Interviewer: The surface this nanobody covers is a patch of neighboring strands plus a short loop, greasy in the middle and charged along one side. It belongs to a thioesterase domain-containing protein from Alphaproteobacteria. Here are the two chains, each numbered straight along the sequence shown.
Target: MTELSVTHPVVTRVAPAELGGPGAPLAEHCSAVAIAALREAVGAGFRMTSLALDVASHPLEDADVELTARIDKRARSIVFASVEARSGMRMVFSAQGLFSAASS
Starting binder: QVQLVESGGGLVQAGGSLRLSCVVSGSIFSNAFHGWYRQAPGKQRELVAAIFNDDLIDYVDSVKGRFTISKDNAKKTVYLQMNSLKPEDTADYFCNLFTWAGGRIDVWGQGTQVTVSS

A model of the two together, with the target as the first chain:
Amino acid sequence: MTELSVTHPVVTRVAPAELGGPGAPLAEHCSAVAIAALREAVGAGFRMTSLALDVASHPLEDADVELTARIDKRARSIVFASVEARSGMRMVFSAQGLFSAASS
Amino acid sequence: QVQLVESGGGLVQAGGSLRLSCVVSGSIFSNAFHGWYRQAPGKQRELVAAIFNDDLIDYVDSVKGRFTISKDNAKKTVYLQMNSLKPEDTADYFCNLFTWAGGRIDVWGQGTQVTVSS
């Protein structure tokens, strides 16, 4: 990522087993990891109202996967956040979450 | 390629009204975040109003009740109706389009100046 395109991404690491390894990553595992990363990036006071997830078909390598989560747009009542998971240069999954303010 | 062109700015007396227009060219308009931002001299750009999908509308507190954001999907145009204008509303106003469609698109217009005299 360039300095101009990302100002404060949240970077974490997960083991391949957390994504359903060995073998190809599993959508159910990747979705849980993605939701947790997105919630952490967005912070309190918002609930997720939509999630789009793309999961790679290639087998996971025996190495930790780096998650990079960021805020794409933030307004008062709406947040757009995304997360990419990479093993080296290979995309493992990407996800996009829409969050709305949690007021009742 | 997506381009945004603002119009409708100008000089207006306090208490007056203006309507800003943002015409979007290109294939992307629906299912996108559309925002109006403003920037006064020496200040950071701030979000004024936003609309996503016709039903998620947001305003900064200082304009709520005075400004209305809307859009016309057929004309690919986003509007900001500004009523009861105050001198502190004086700024360059910029429209913004953000979408994850086609990867990630985050484009800005060149701005239109609004000056509110007392």
What does the binder meet there?

Designer: The target's Ile78, Phe80 and Leu98 form the greasy part; its Arg70, Asp72, Lys73, Arg74 and Arg76 supply the charge. The binder's three variable loops, CDR1 to CDR3, cover most of this, with help from nearby framework residues. Everything here is computed, not measured: both the complexes and the verdicts on binding come from models.

Interviewer: The first step pairs leucine 56 to methionine in CDR2 with tryptophan 100 to tyrosine in CDR3. What happens?

Designer: The pair comes out ahead in the prediction and becomes the current lead. Leu56 touches only the target's Ile78; Met56 also reaches Leu98 and Ser100. Trp100 and Tyr100 both hydrogen-bond to the target's Asp72, but tyrosine adds a bond to the backbone of Ala81. Its smaller, polar-tipped ring may suit this mixed surface better, though the two mutations aren't separated.

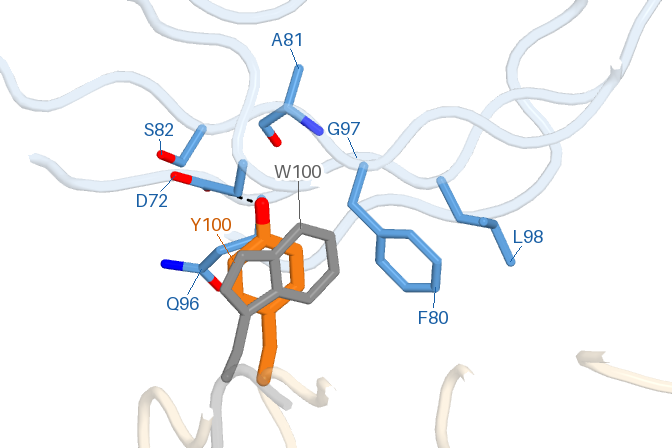
Tryptophan 100 to tyrosine, with the old side chain gray, the new one orange and the target's Asp72, Phe80, Ala81 and Gln96 blue. These views use one predicted model apiece and draw its polar contacts as dashes; the discussion ignores those that don't recur across predictions.

Interviewer: Next come isoleucine 57 to valine and aspartate 58 to glycine, both in CDR2.

Designer: Together they are predicted to be severely damaging, so the current lead stays. Asp58 packs on the target's Ala75, Arg76 and Ser77 and hydrogen-bonds to that loop, while Ile57 has only marginal contact. The model finds no reliable placement for the variant, so its new contacts can't be read. Glycine has no side chain to replace aspartate's bonds, a likely but unisolated cause.

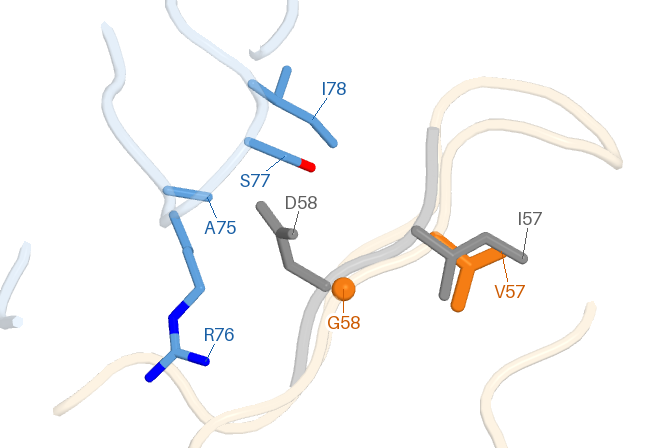
Aspartate 58 to glycine and isoleucine 57 to valine, laid onto the earlier design's pose near the target's Ala75, Arg76, Ser77 and Ile78.

Interviewer: Then phenylalanine 98 to leucine and arginine 104 to glutamine, both in CDR3?

Designer: This version is predicted to bind far more weakly and is dropped. Leu98 still touches the target's Asp72, Lys73 and Phe80, just as Phe98 does, but without an aromatic ring. Gln104 swaps a salt bridge with Asp72 for a hydrogen bond. Losing the ring, the charge or both may matter; this step can't say which.

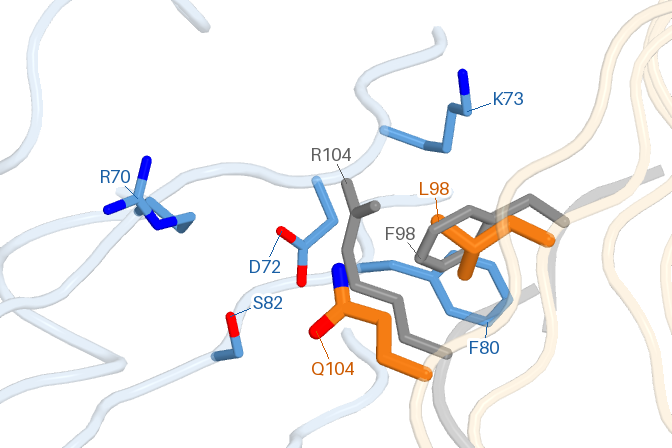
Phenylalanine 98 to leucine and arginine 104 to glutamine, near the target's Arg70, Asp72, Lys73 and Phe80.

Interviewer: What about asparagine 96 to tyrosine with phenylalanine 98 to glycine?

Designer: It falls far behind in the prediction, and the current lead is unchanged. In that lead, Asn96 hydrogen-bonds to the target's Lys73 and Phe98 packs beside it. The variant has no trustworthy pose to compare. Glycine removes the whole aromatic side chain, which probably hurts, but tyrosine 96 could contribute.

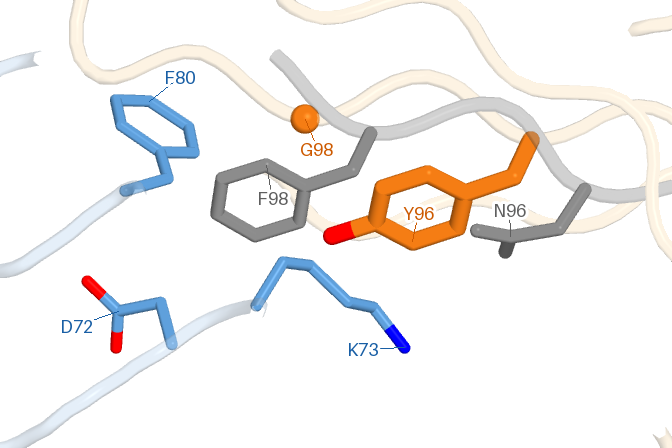
Phenylalanine 98 to glycine and asparagine 96 to tyrosine, near the target's Asp72, Lys73 and Phe80.

Interviewer: Aspartate 55 to leucine in CDR2, together with phenylalanine 98 to tyrosine?

Designer: The combination is predicted to be strongly damaging and isn't kept. Position 55 has no steady target contact before or after. Tyr98 keeps the packing of Phe98 and gains a hydrogen bond to the target's Asp72, yet Tyr100 loses its own bonds to Asp72 and the Ala81 backbone. The added hydroxyl may disturb that neighboring arrangement.

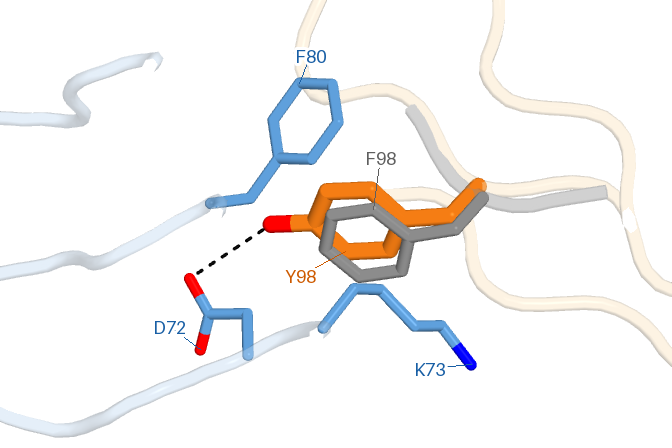
Phenylalanine 98 to tyrosine, near the target's Asp72, Lys73 and Phe80.

Interviewer: Now phenylalanine 33 to tryptophan in CDR1 and phenylalanine 52 to valine in CDR2.

Designer: This pair is predicted to bind more tightly, and both mutations join the current lead. Phe33 touches the target's Lys73 and Phe80; Trp33 also covers Arg74, Ala75 and Ile78. Val52 keeps Phe80 and Leu98 and adds Ile78. A larger ring at 33 beside a smaller residue at 52 may share the space better, but only the pair is tested.

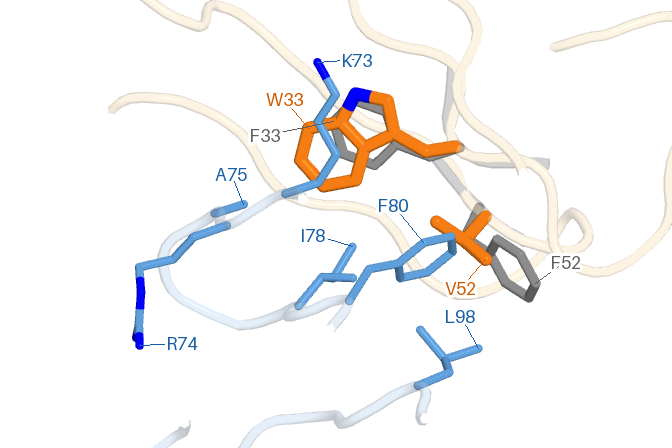
Phenylalanine 33 to tryptophan and phenylalanine 52 to valine, near the target's Lys73, Arg74, Ala75, Ile78 and Phe80.

Interviewer: Asparagine 31 to serine in CDR1, with phenylalanine 98 to threonine?

Designer: It comes out far behind, so neither is retained. Residue 31 has no steady target contact in either version. Thr98 still meets the target's Lys73 and Phe80 but no longer Asp72, and Tyr100 loses its bond to the Ala81 backbone. Threonine is smaller and not aromatic, a plausible reason for the drop.

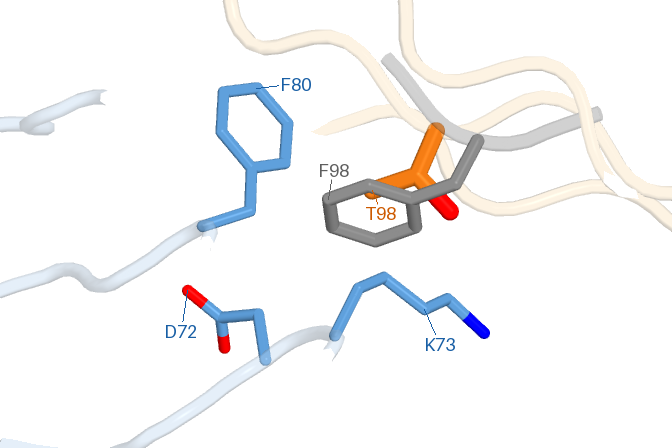
Phenylalanine 98 to threonine, near the target's Asp72, Lys73 and Phe80.

Interviewer: Isoleucine 28 to leucine in CDR1 and threonine 99 to serine in CDR3?

Designer: The two are predicted to be advantageous together and are carried forward. Neither position touches the target steadily, before or after. Nearby, Asn31 gains packing on the target's Leu98 while Val52 loses it. The contacts don't really explain the gain.

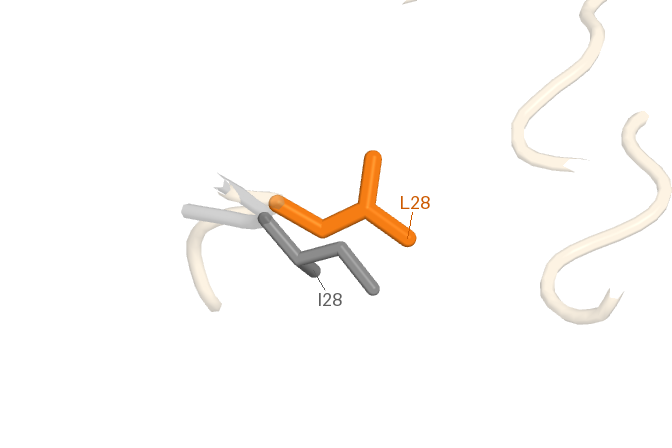
Isoleucine 28 to leucine, with no target residue close enough to be drawn.

Interviewer: Valine 52 to phenylalanine and methionine 56 to leucine, both in CDR2, return to the starting residues. How do they fare beside Trp33?

Designer: They are predicted to bind far more weakly, and the current lead holds. Phe52 exchanges the target's Ile78 for Leu98, and Leu56 gives up Ser100. Asn31 loses its contacts with Ser50 and Leu98, and Trp33 leaves Arg74. The bulkier Phe52 may crowd its neighbors, though Leu56 is changed too.

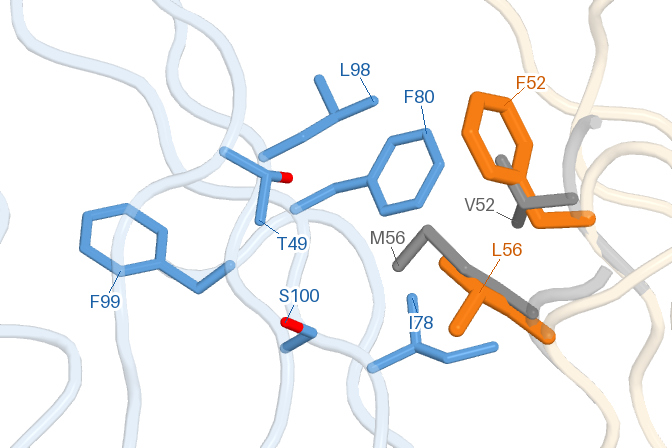
Valine 52 to phenylalanine and methionine 56 to leucine, near the target's Ile78, Phe80, Leu98 and Ser100.

Interviewer: Serine 30 to isoleucine in CDR1, paired with arginine 104 to serine?

Designer: The prediction barely moves: the pair is tolerated, but the current lead stays as it is. Position 30 has no steady target contact. Arg104 has a salt bridge with the target's Asp72 but also sits near the like-charged Arg70; Ser104 makes no steady contact. Those opposing charges may roughly cancel.

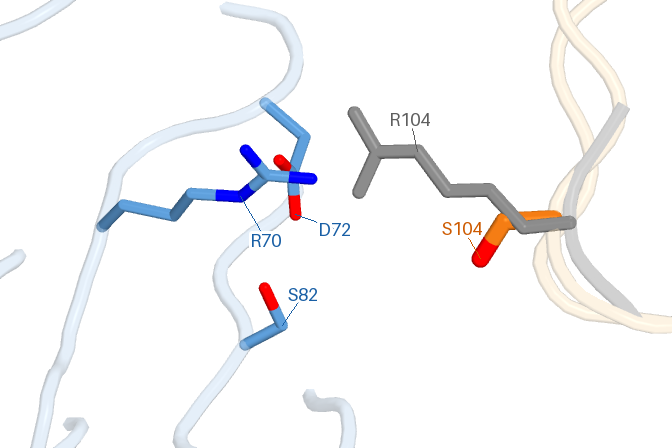
Arginine 104 to serine, near the target's Arg70, Asp72 and Ser82.

Interviewer: And serine 30 to isoleucine with aspartate 55 to arginine?

Designer: Predicted binding is about level with the current lead, which is kept. Neither residue touches the target steadily in either version, so a small effect is unsurprising, even with the charge reversed at 55.

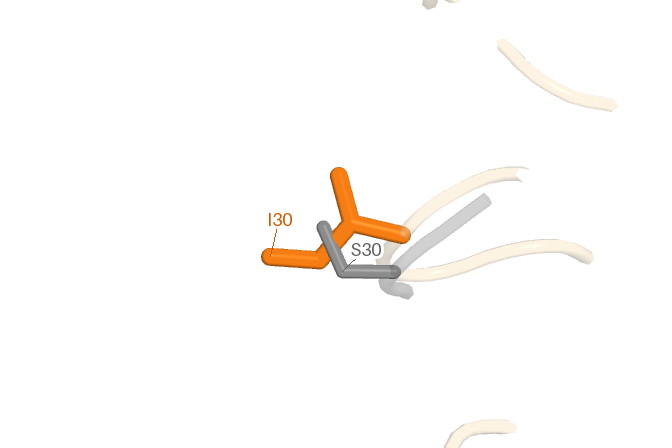
Serine 30 to isoleucine, with no target residue close enough to be drawn.

Interviewer: Phenylalanine 98 to serine and tyrosine 100 to tryptophan, then?

Designer: The double change is predicted to be very damaging and is rejected. Ser98 keeps only the target's Lys73. Trp100 retains the bond to Asp72 and packing on Gln96, but loses Phe80, Ser82, Leu98 and the Ala81 backbone bond. A small polar residue at 98 probably leaves greasy surface poorly covered, while tryptophan may fit less well at 100.

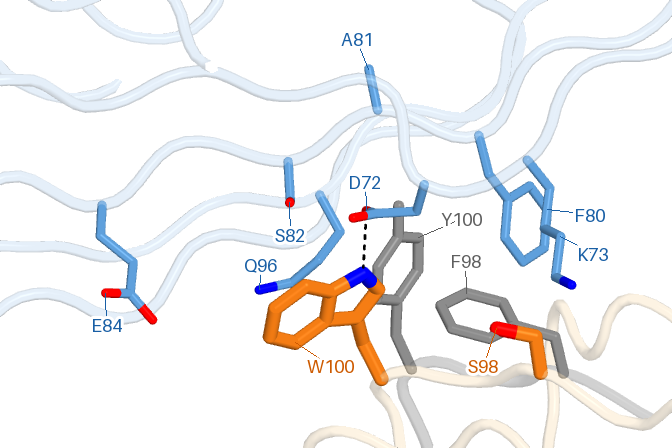
Tyrosine 100 to tryptophan and phenylalanine 98 to serine, near the target's Asp72, Lys73, Phe80, Ala81 and Gln96.

Interviewer: Tryptophan 33 to phenylalanine with tyrosine 100 to glutamine?

Designer: This comes out behind, plainly though not drastically, and the current lead remains. Phe33 loses the target's Arg74. Gln100 keeps both hydrogen bonds, to Asp72 and the Ala81 backbone, but packs only on Phe80 and Gln96. Less aromatic surface at both positions is a reasonable explanation.

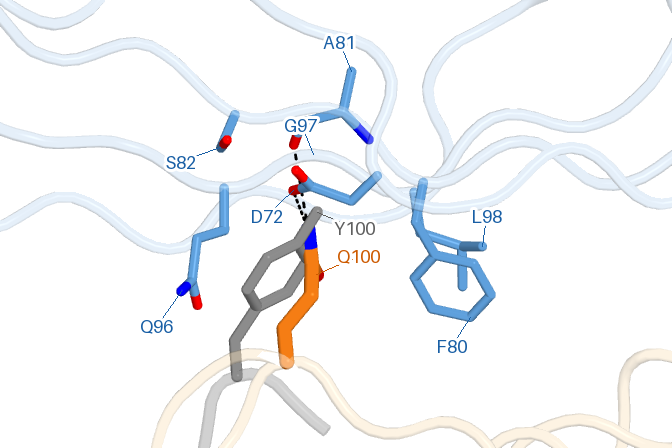
Tyrosine 100 to glutamine, near the target's Asp72, Phe80, Ala81, Ser82, Gln96 and Leu98.

Interviewer: Valine 52 to leucine, plus asparagine 96 to aspartate?

Designer: Together they are predicted to weaken binding greatly, so they go no further. Asp96 turns a hydrogen bond with the target's Lys73 into a salt bridge, but that doesn't rescue the design. Leu52 trades Ile78 for Leu98, while Asn31 loses Ser50 and Leu98. Leucine's extra bulk may be unwelcome, though the effects can't be split.

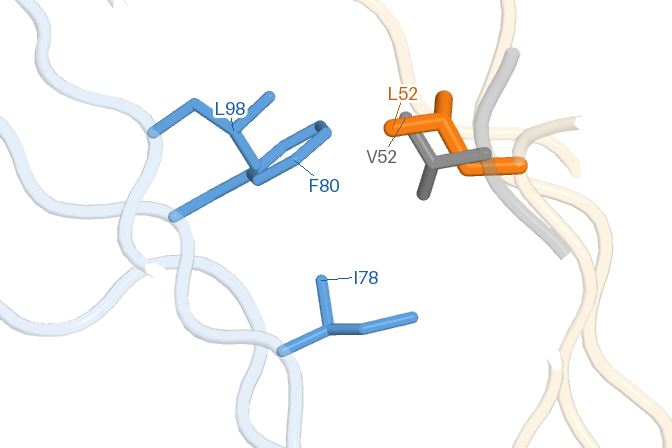
Valine 52 to leucine, near the target's Ile78, Phe80 and Leu98.

Interviewer: Tryptophan 33 to phenylalanine with aspartate 55 to glycine?

Designer: The result is predicted to bind more weakly, by a clear margin, and the current lead stands. Phe33 keeps the target's Lys73, Ile78 and Phe80 but loses Arg74 and Ala75. Position 55 makes no steady contact either way, so the smaller ring at 33 is the likelier cause.

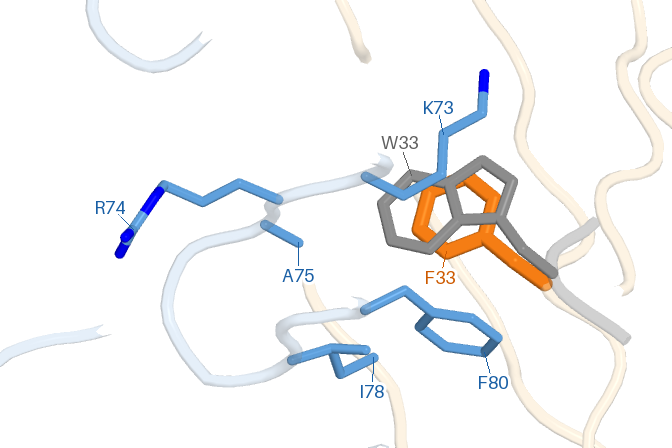
Tryptophan 33 to phenylalanine, near the target's Lys73, Arg74, Ala75, Ile78 and Phe80.

Interviewer: Tyrosine 100 to phenylalanine and aspartate 106 to proline, both in CDR3?

Designer: They come out far behind and are set aside. Phe100 still packs broadly but loses the hydrogen bonds to the target's Asp72 and the Ala81 backbone, as it has no hydroxyl. Pro106 can't replace Asp106's salt bridge with Lys73. Either loss could be responsible.

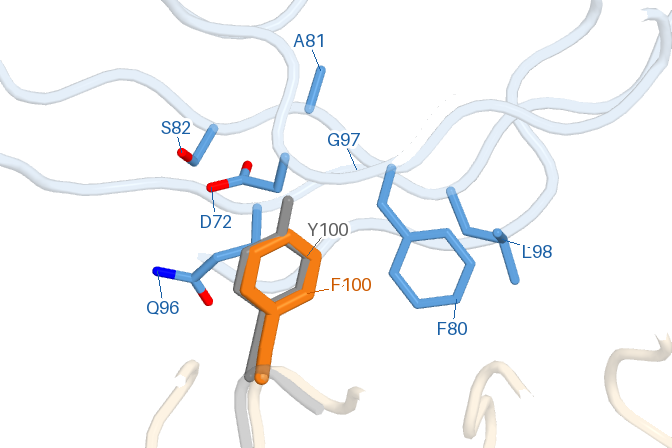
Tyrosine 100 to phenylalanine, near the target's Asp72, Phe80, Ala81, Ser82 and Gln96.

Interviewer: Asparagine 31 to phenylalanine, with phenylalanine 98 to arginine?

Designer: The pair is predicted to be highly damaging and isn't adopted. Asn31 hydrogen-bonds to the target's Ser50 and packs on Leu98; Phe31 has only slight contact with Ser50. Arg98 gains a salt bridge with Asp72 but also brings positive charge beside Lys73, which may be costly.

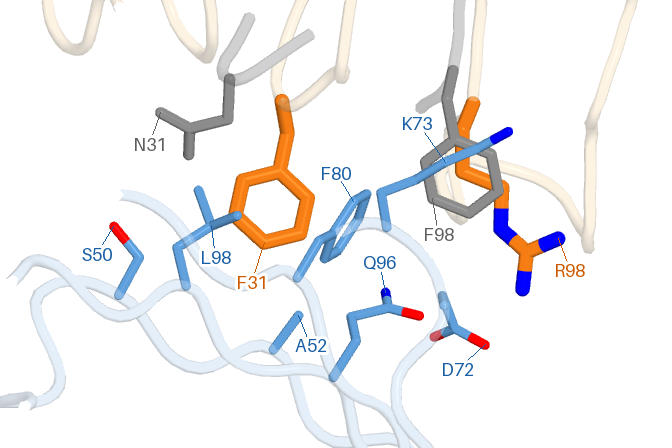
Phenylalanine 98 to arginine and asparagine 31 to phenylalanine, near the target's Ser50, Asp72, Lys73, Phe80 and Leu98.

Interviewer: Asparagine 31 to threonine, with phenylalanine 98 to leucine?

Designer: It is predicted to bind much more weakly, leaving the current lead in place. Thr31 loses Asn31's steady contacts. Leu98 again touches the target's Asp72, Lys73 and Phe80, while Trp33 drops Arg74 and Ala75. The missing aromatic ring at 98 is again a plausible factor, not an isolated one.

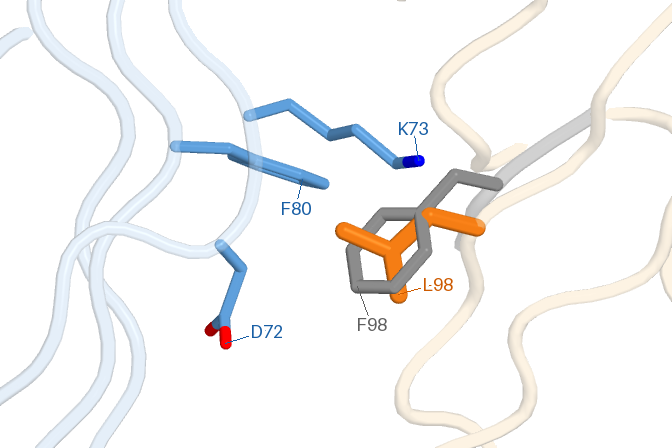
Phenylalanine 98 to leucine, near the target's Asp72, Lys73 and Phe80.

Interviewer: Which design stands at the end?

Designer: The one from the step with leucine 28 and serine 99, which also carries tryptophan 33, valine 52, methionine 56 and tyrosine 100. It is predicted to bind far more tightly than the starting design.
Final binder: QVQLVESGGGLVQAGGSLRLSCVVSGSLFSNAWHGWYRQAPGKQRELVAAIVNDDMIDYVDSVKGRFTISKDNAKKTVYLQMNSLKPEDTADYFCNLFSYAGGRIDVWGQGTQVTVSS

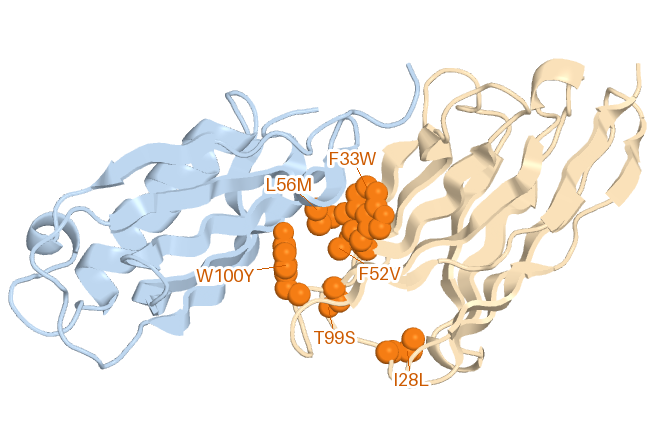
The whole final complex, with the target pale blue, the binder pale orange and the side chains that differ from the start shown as orange spheres.

Interviewer: So what does this target want from a binder?

Designer: The predictions favor phenylalanine at 98, against the target's Asp72, Lys73 and Phe80. Leucine, glycine, tyrosine, threonine, serine and arginine all fall far behind there, though always with a partner mutation. At 33 they favor tryptophan's broad ring over phenylalanine, and at 52 compact valine over phenylalanine or leucine once Trp33 is present. At 100, tyrosine combines packing with hydrogen bonds to Asp72 and Ala81; tryptophan, glutamine and phenylalanine all do worse in company.

Keeping Asp58 against the Arg76 loop, and Asn96 and Asp106 near Lys73, looks prudent, but none is tested alone. Asn31's contacts with Ser50 and Leu98 are equally unproven. Arg104 seems less critical, since serine is tolerated there; position 30 accepts isoleucine and position 55 accepts arginine. What to avoid is a small, polar or charged residue at 98, extra bulk at 52, and judging a mutation by one new bond: the salt bridges gained by Asp96 and Arg98 don't save their designs.